Point mutations in a minibinder against a Bacteroidota PIN domain-containing protein

The target was a PIN domain-containing protein from Bacteroidota: MTYKTVFVDSDIILDMMLERDPFNKFSKMLFQEAKTKSFAIYTSALVFANLHYLIAKYFDRNIAKEQLRVLSKLITIISFDEEHVKLALSSEHVDFEDTVQYQIANKNNCDLIITRNTKHYKRFDIPVLTAEQFLRQL

The starting minibinder was: PHFDIPNQTAEELRADVRKAIRETKNPKEKAALYQLVFVVILADLLGESKENVAKMFDMAMDNVRQ

Predicted structure:
């Protein structure tokens, strides 16, 4: 199956930032392959807000915004609004944030979710792979 | 820690910063080093020249040292 728009969660980016072996190399390879292959990497505006919070909390706030500005050149940020939140609140799924991320990916026609926590997204009606699994199918 | 930025590829610089992370005990210095390695990774992914990676790294170093 060929995927053209792949949605990544916060952990894919954090693996690179925190040098979390062995996941960091797969995250880096994912972004490298997007430069030459016919797929695009998407993430939500919610992921960016969460990344800023984590960077400001654990790292130097002074360069947090600049680091995110550079990251935004490598990834497409898709919006979310009231509808995504309302759909997540009405869902029987226990994890609110996972449901919001699914709704954002789905409403923006992403055809794959890439995450380390594939079990978190198994119930949703969208394919889910780790970065390694996706890269092995290229 | 000493970095030979003008003579290093992005991957060599990343490796040196990772070594510094392993050797650094101070939590605040360690956090700054993680931010520096992330700058290198992002610059490399953007396809920046060796010279621009060095400039981005120096600017990030100045910001975290204040």
């Amino acid at each position: 199956m060929t995927y053209k728009t792949v949605f990544v969660d916060s952990d894919i980016i954090l693996d690179m930032m925190l040098e979390r072996d062995p996941f960091n190399k797969f995250s880096k390879m994912l972004f490298q392959e997007a430069k030459t292959k016919s797929f695009a990497i998407y993430t939500s505006a919610l992921v960016f807000a969460n990344l800023h919070y984590l960077i400001a909390k654990y790292f130097d706030r002074n360069i947090a915004k600049e680091q995110l500005r550079v990251l935004s050149k490598l990834i497409t940020i898709i919006s979310f609004d009231e509808e995504h939140v309302k759909l997540a609140l009405s869902s029987e799924h226990v994890d609110f944030e996972d449901t919001v991320q699914y709704q954002i990916a789905n409403k923006n026609n992403c055809d794959l979710i890439i995450t380390r926590n594939t079990k978190h997204y198994k119930r949703f009606d969208i394919p889910v792979l780790t970065a390694e699994q996706f890269l092995r199918q290229l | 820690p000493h970095f030979d930025i003008p003579n290093q590829t992005a991957e060599e610089l990343r490796a040196d910063v990772r070594k510094a992370i392993r050797e650094t005990k101070n939590p605040k210095e360690k956090a700054a080093l993680y931010q520096l390695v992330f700058v290198v990774i992002l610059a490399d992914l953007l396809g920046e020249s060796k010279e621009n990676v060095a400039k981005m790294f120096d600017m990030a170093m100045d910001n975290v040292r204040q």

All structures and outcomes here were predicted by computer, and none was measured at the bench.

With the starting design as the baseline, Ile41→Tyr lowered predicted affinity. Ile41, on the binder's second helix, had rested against the target's Met16, and the mutant could not be placed on the target reliably. A large ring with a polar tip may have been a poor substitute for a compact hydrophobic side chain there.

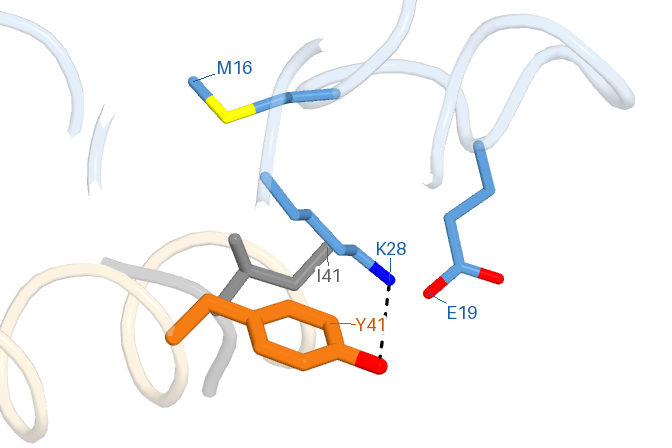
Ile41→Tyr, with the old side chain in gray, the new one in orange, and target residues Met16, Glu19 and Lys28 in blue. Only one of the repeated predictions is pictured each time, with dashes for its possible hydrogen bonds; only those that persist from model to model count as bonds in the text.

Introduced into the starting binder, Tyr34→Lys was a neutral change for predicted binding. The tyrosine, on helix 2, had lain against the target's Leu18 and Phe59, whereas the lysine only grazed Met17 and Phe59. Other contacts shifted in both directions, so the ring seemed dispensable. The starting design remained the current lead.

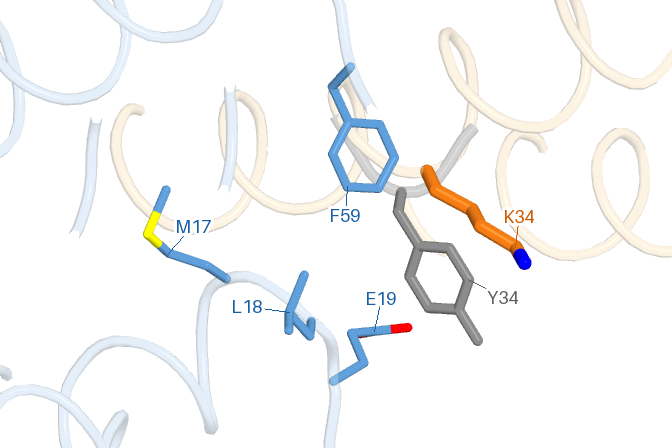
Tyr34→Lys beside target residues Met17, Leu18, Glu19 and Phe59.

Next came Arg18→Tyr, on helix 1, which hurt modelled binding. The arginine had formed salt bridges with the target's Glu19 and Asp21, and no trustworthy bound arrangement emerged without it. Removing a positive charge from beside this acidic patch was the likely cause.

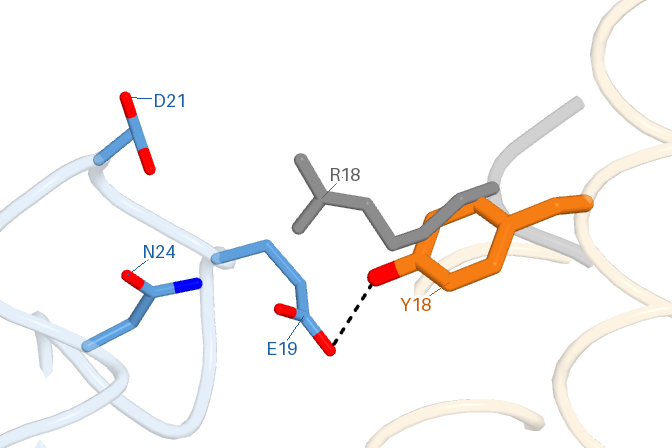
Arg18→Tyr with target residues Glu19, Asp21 and Asn24.

The binder was then altered by Gln35→Asp, and its predicted grip loosened. Gln35, on helix 2, had nestled among the target's Phe59, Asp60 and Ile63, hydrogen bonding to the Asp60 backbone. The mutant's position was too uncertain to inspect, but aspartate is shorter, lacks the amide's donor group and might have been repelled by that same Asp60.

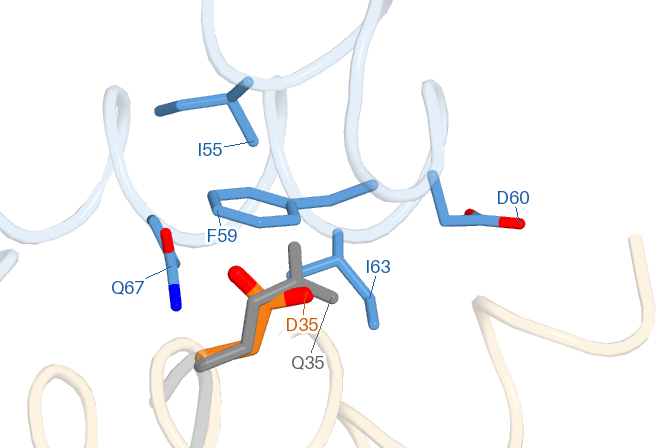
Gln35→Asp among target residues Ile55, Phe59, Asp60, Ile63 and Gln67.

After Arg18→His + Leu46→Ile, the modelled interface was plausibly less stable. Arg18 had paired with the target's acidic patch, while Leu46, late in helix 2, had touched the target's Val70, Lys73 and Leu74. No dependable complex was obtained. A mostly uncharged histidine could have failed as tyrosine did at position 18, but the effects of the two mutations could not be separated.

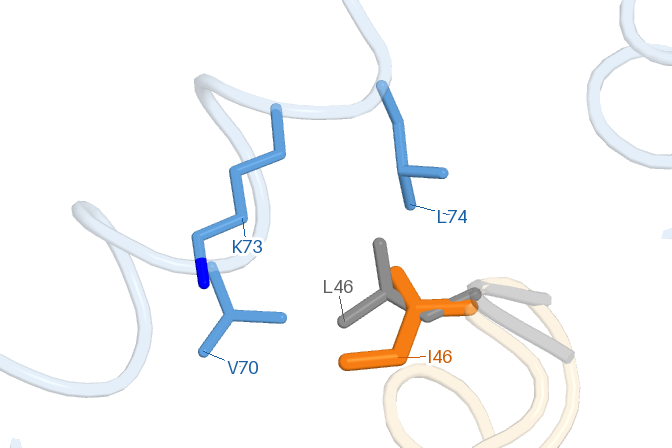
Leu46→Ile with target residues Val70, Lys73 and Leu74.

When Leu46→Ala was made, binding was predicted to be far better. Leucine had reached the target's Val70, Lys73 and Leu74, and alanine kept only Leu74. However, the binder's Glu48 now lay against the target's Val70 and formed a salt bridge with Lys73, while the binder's Gln35 settled against the target's Gln67. Trimming the side chain may have made room for a better fit nearby, outweighing losses such as the bridge from Arg18 to the target's Asp21. This mutant became the current lead.

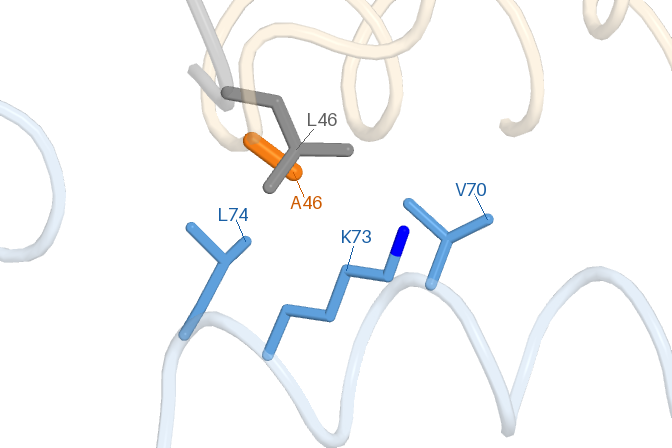
Leu46→Ala with target residues Val70, Lys73 and Leu74.

Relative to the new lead, Ala32→Gln lowered computed affinity. Neither residue at this helix 2 position touched the target consistently. The binder's Tyr34 and Phe38 even gained contact with the target's Leu18 and Ile13, respectively, so the contacts did not explain the drop.

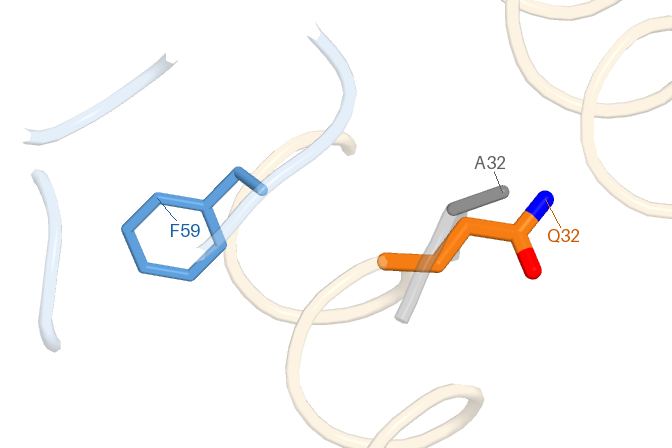
Ala32→Gln with the target's Phe59.

Put into the current lead, Ala46→Phe + Met56→Arg was a large setback for predicted binding. Phenylalanine covered the target's Val70, Lys73 and Leu74, as leucine once had. On helix 3, methionine had leaned on the target's Glu66, but arginine found no steady partner despite its complementary charge. The binder's Gln35 also lost packing and a hydrogen bond with the target's Gln67, and Leu42 came off the target's Leu71. Renewed bulk at position 46 may have pushed the helix away, though either mutation could have been responsible.

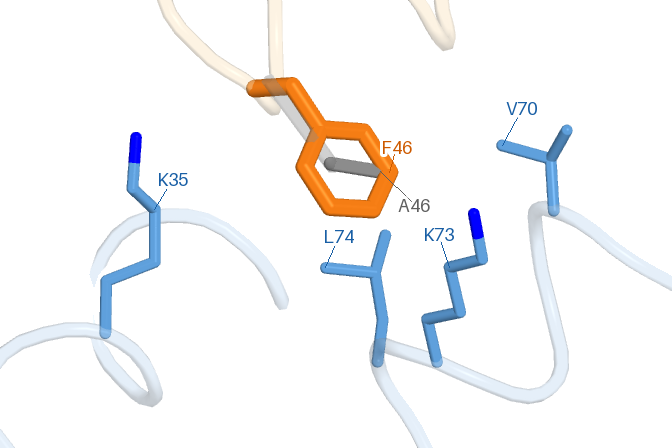
Ala46→Phe with target residues Lys35, Val70, Lys73 and Leu74.

The following mutant, Val39→Tyr on helix 2, helped predicted binding. Valine had touched only the target's Gln67. Tyrosine kept that contact, spread onto Glu66 and Val70, and hydrogen bonded to Glu66. A ring ending in a hydroxyl probably suited this partly greasy, partly polar stretch of target helix. The mutation joined Ala46 in the current lead.

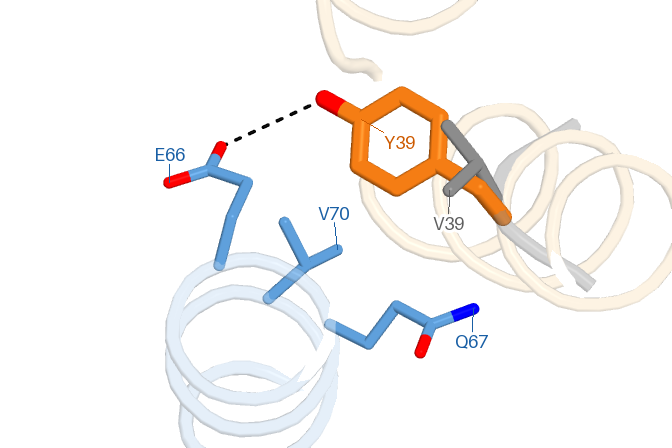
Val39→Tyr with target residues Glu66, Gln67 and Val70.

The lead was altered by Leu42→Lys, and its modelled hold on the target weakened sharply. Leu42, on helix 2, had sat against the target's Gln67, Val70 and Leu71, and the mutant had no convincing docked position. Burying a charge on that largely hydrophobic surface would probably have cost lysine its water with little in return.

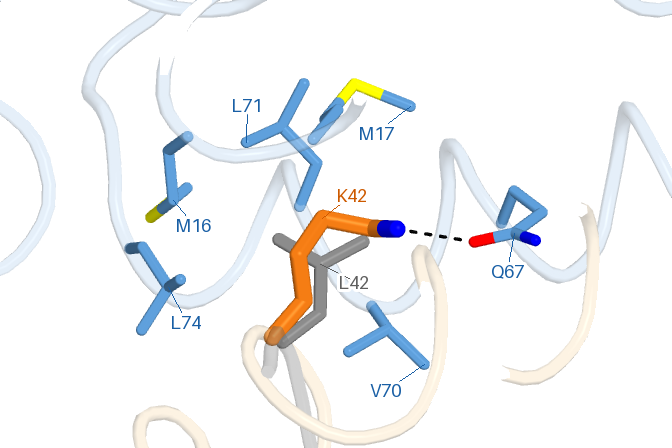
Leu42→Lys among target residues Met16, Met17, Gln67, Val70, Leu71 and Leu74.

After Gln35→Leu + Gln66→Arg, the predicted interface was plausibly as stable as before. Leucine gave up glutamine's side-chain hydrogen bonds but lay against the target's Ile55, Phe59 and Gln67, and its backbone still bonded to Gln67. The binder's terminal residue 66 made no lasting target contact in either form. Neither mutation was kept.

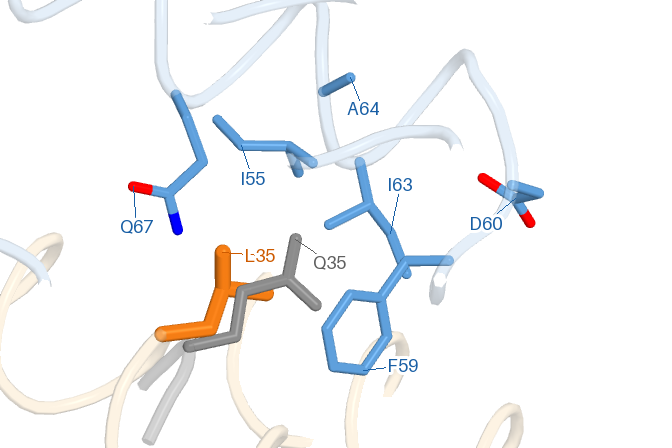
Gln35→Leu among target residues Ile55, Phe59, Asp60, Ile63, Ala64 and Gln67.

With Ala31→Arg + Glu48→Gln, binding was expected to be comparable to the current lead's. On helix 2, arginine simply touched the target's Phe59 as alanine had. In the loop after that helix, glutamine traded salt bridges with the target's Arg69 and Lys73 for a hydrogen bond to Lys73, but also removed a negative charge from beside the target's Glu66. Lost attraction and relieved repulsion may have cancelled out. The lead stayed as it was.

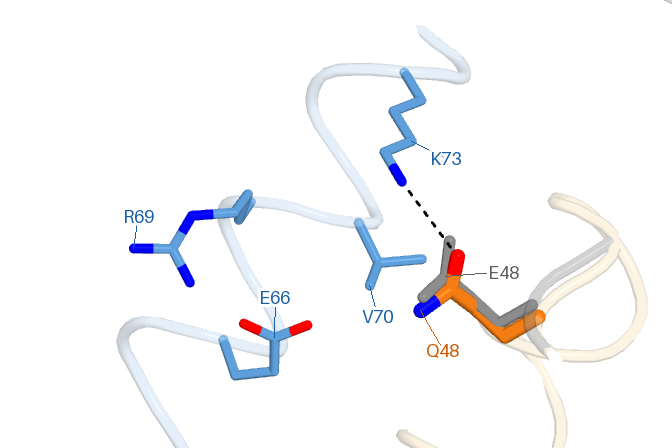
Glu48→Gln with target residues Glu66, Arg69, Val70 and Lys73.

Against the same lead, Gln35→Leu alone kept predicted affinity at baseline and was not carried forward. Leucine contacted the target's Phe59, Ile63 and Gln67, and hydrophobic packing perhaps made up for the missing side-chain hydrogen bonds. This suggested that Gln66→Arg had been silent, and that aspartate had fared poorly at position 35 through its charge or short reach more than through lost bonds.

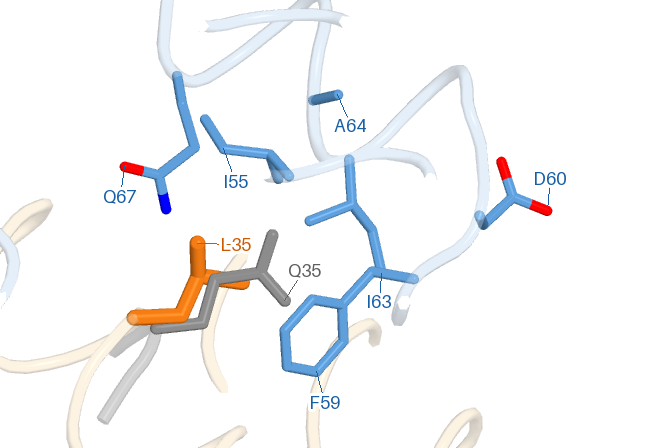
Gln35→Leu with target residues Ile55, Phe59, Asp60, Ile63, Ala64 and Gln67.

The binder was next changed by Arg14→Gln, on helix 1, and its computed grip tightened. Arginine had formed a salt bridge with the target's Glu19, whereas glutamine hydrogen bonded to the target's Lys28. The binder's Ala32, Tyr34 and Phe38 also picked up the target's Phe59, Glu19 and Ile13, respectively, although some other contacts lapsed. A neutral amide may have been a better neighbor for the positive Lys28 than arginine was. Gln14 joined Tyr39 and Ala46 in the current lead.

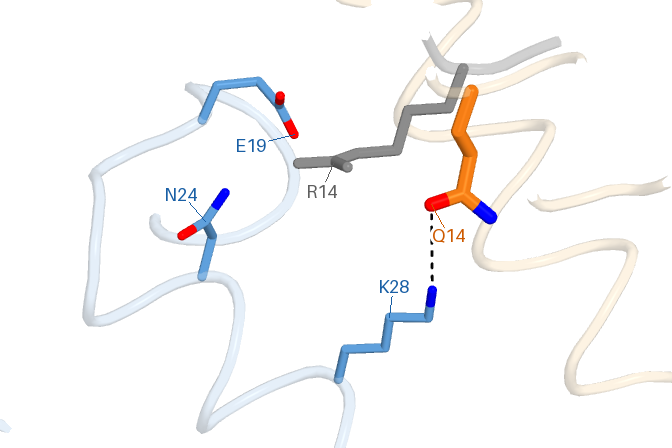
Arg14→Gln with target residues Glu19, Asn24 and Lys28.

Introduced into that lead, Tyr39→Ser was neutral for modelled binding. Serine lost the ring's contacts with the target's Glu66 and Val70 but hydrogen bonded to Gln67, and the binder's Gln35 regained its bond to the backbone of the target's Asp60. A hydroxyl able to find a partner may therefore have mattered as much as size here. Tyrosine was retained.

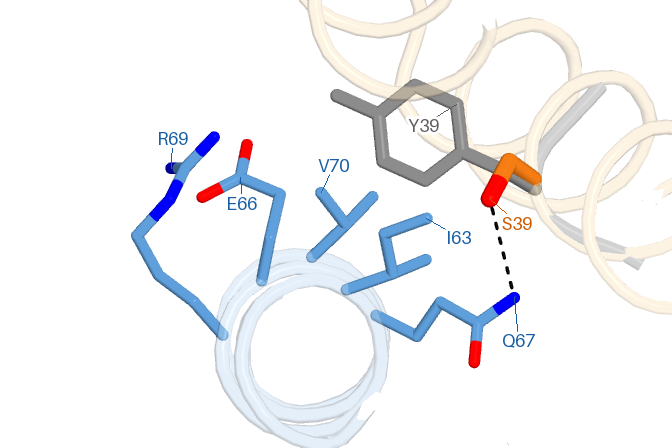
Tyr39→Ser among target residues Ile63, Glu66, Gln67, Arg69 and Val70.

Then there was Tyr34→Lys + Ala60→Leu, which helped predicted binding. Lysine let go of the target's Leu18 and stayed against Glu19, without forming a salt bridge. On helix 3, alanine had touched only the target's Phe59, while leucine also reached Ile63. Fuller coverage of that hydrophobic patch was a reasonable explanation, since Tyr34→Lys alone had been neutral. That comparison involved an earlier lead, though, so the credit remained uncertain. Both mutations were kept.

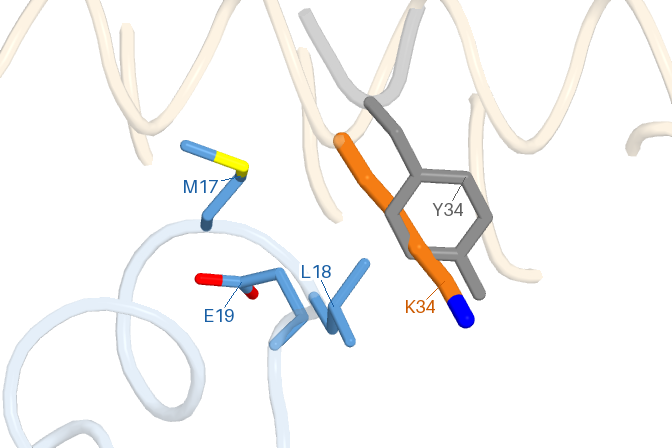
Tyr34→Lys with target residues Met17, Leu18 and Glu19.

The best design overall carried Arg14→Gln + Tyr34→Lys + Val39→Tyr + Leu46→Ala + Ala60→Leu and was predicted to bind far better than the start, with a confidently modelled interface. Its sequence was: PHFDIPNQTAEELQADVRKAIRETKNPKEKAALKQLVFYVILADLAGESKENVAKMFDMLMDNVRQ

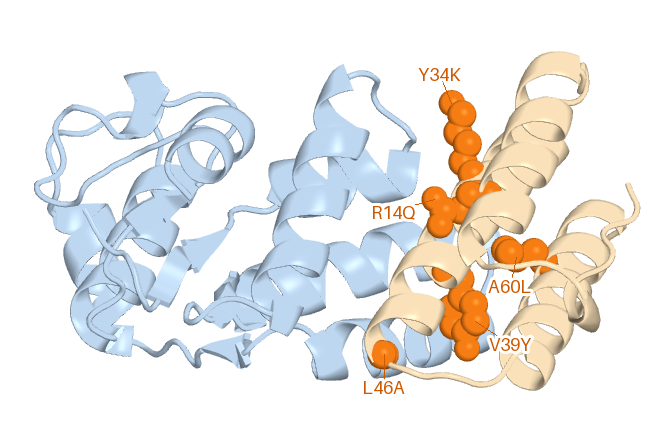
The whole final complex, with the target in pale blue, the binder in pale orange and the side chains that differ from the start as orange spheres.

For this target, the predictions favored a hydrophobic face on binder helix 2. Phe38 met the target's Ile13, Met16 and Met17, Leu42 met its Leu71 and Leu74, and Leu45 met its Phe31, Gln32 and Leu74, although Phe38 and Leu45 were never varied. Along the same helix, they favored isoleucine over tyrosine at 41, a small residue at 32 and especially at 46, uncharged glutamine or leucine at 35, and a hydrogen-bonding tyrosine or serine at 39.

Around that core, the favored binder had Arg18 paired with the target's Glu19, a neutral amide at 14 beside the target's Lys28 and, less certainly, leucine at 60 over the target's Phe59 and Ile63. Binder positions 31, 34, 48 and 66 appeared tolerant of the substitutions tried. The predictions argued against a positive charge at 42, a negative charge at 35, the loss of arginine at 18, and extra bulk at 41 or 46.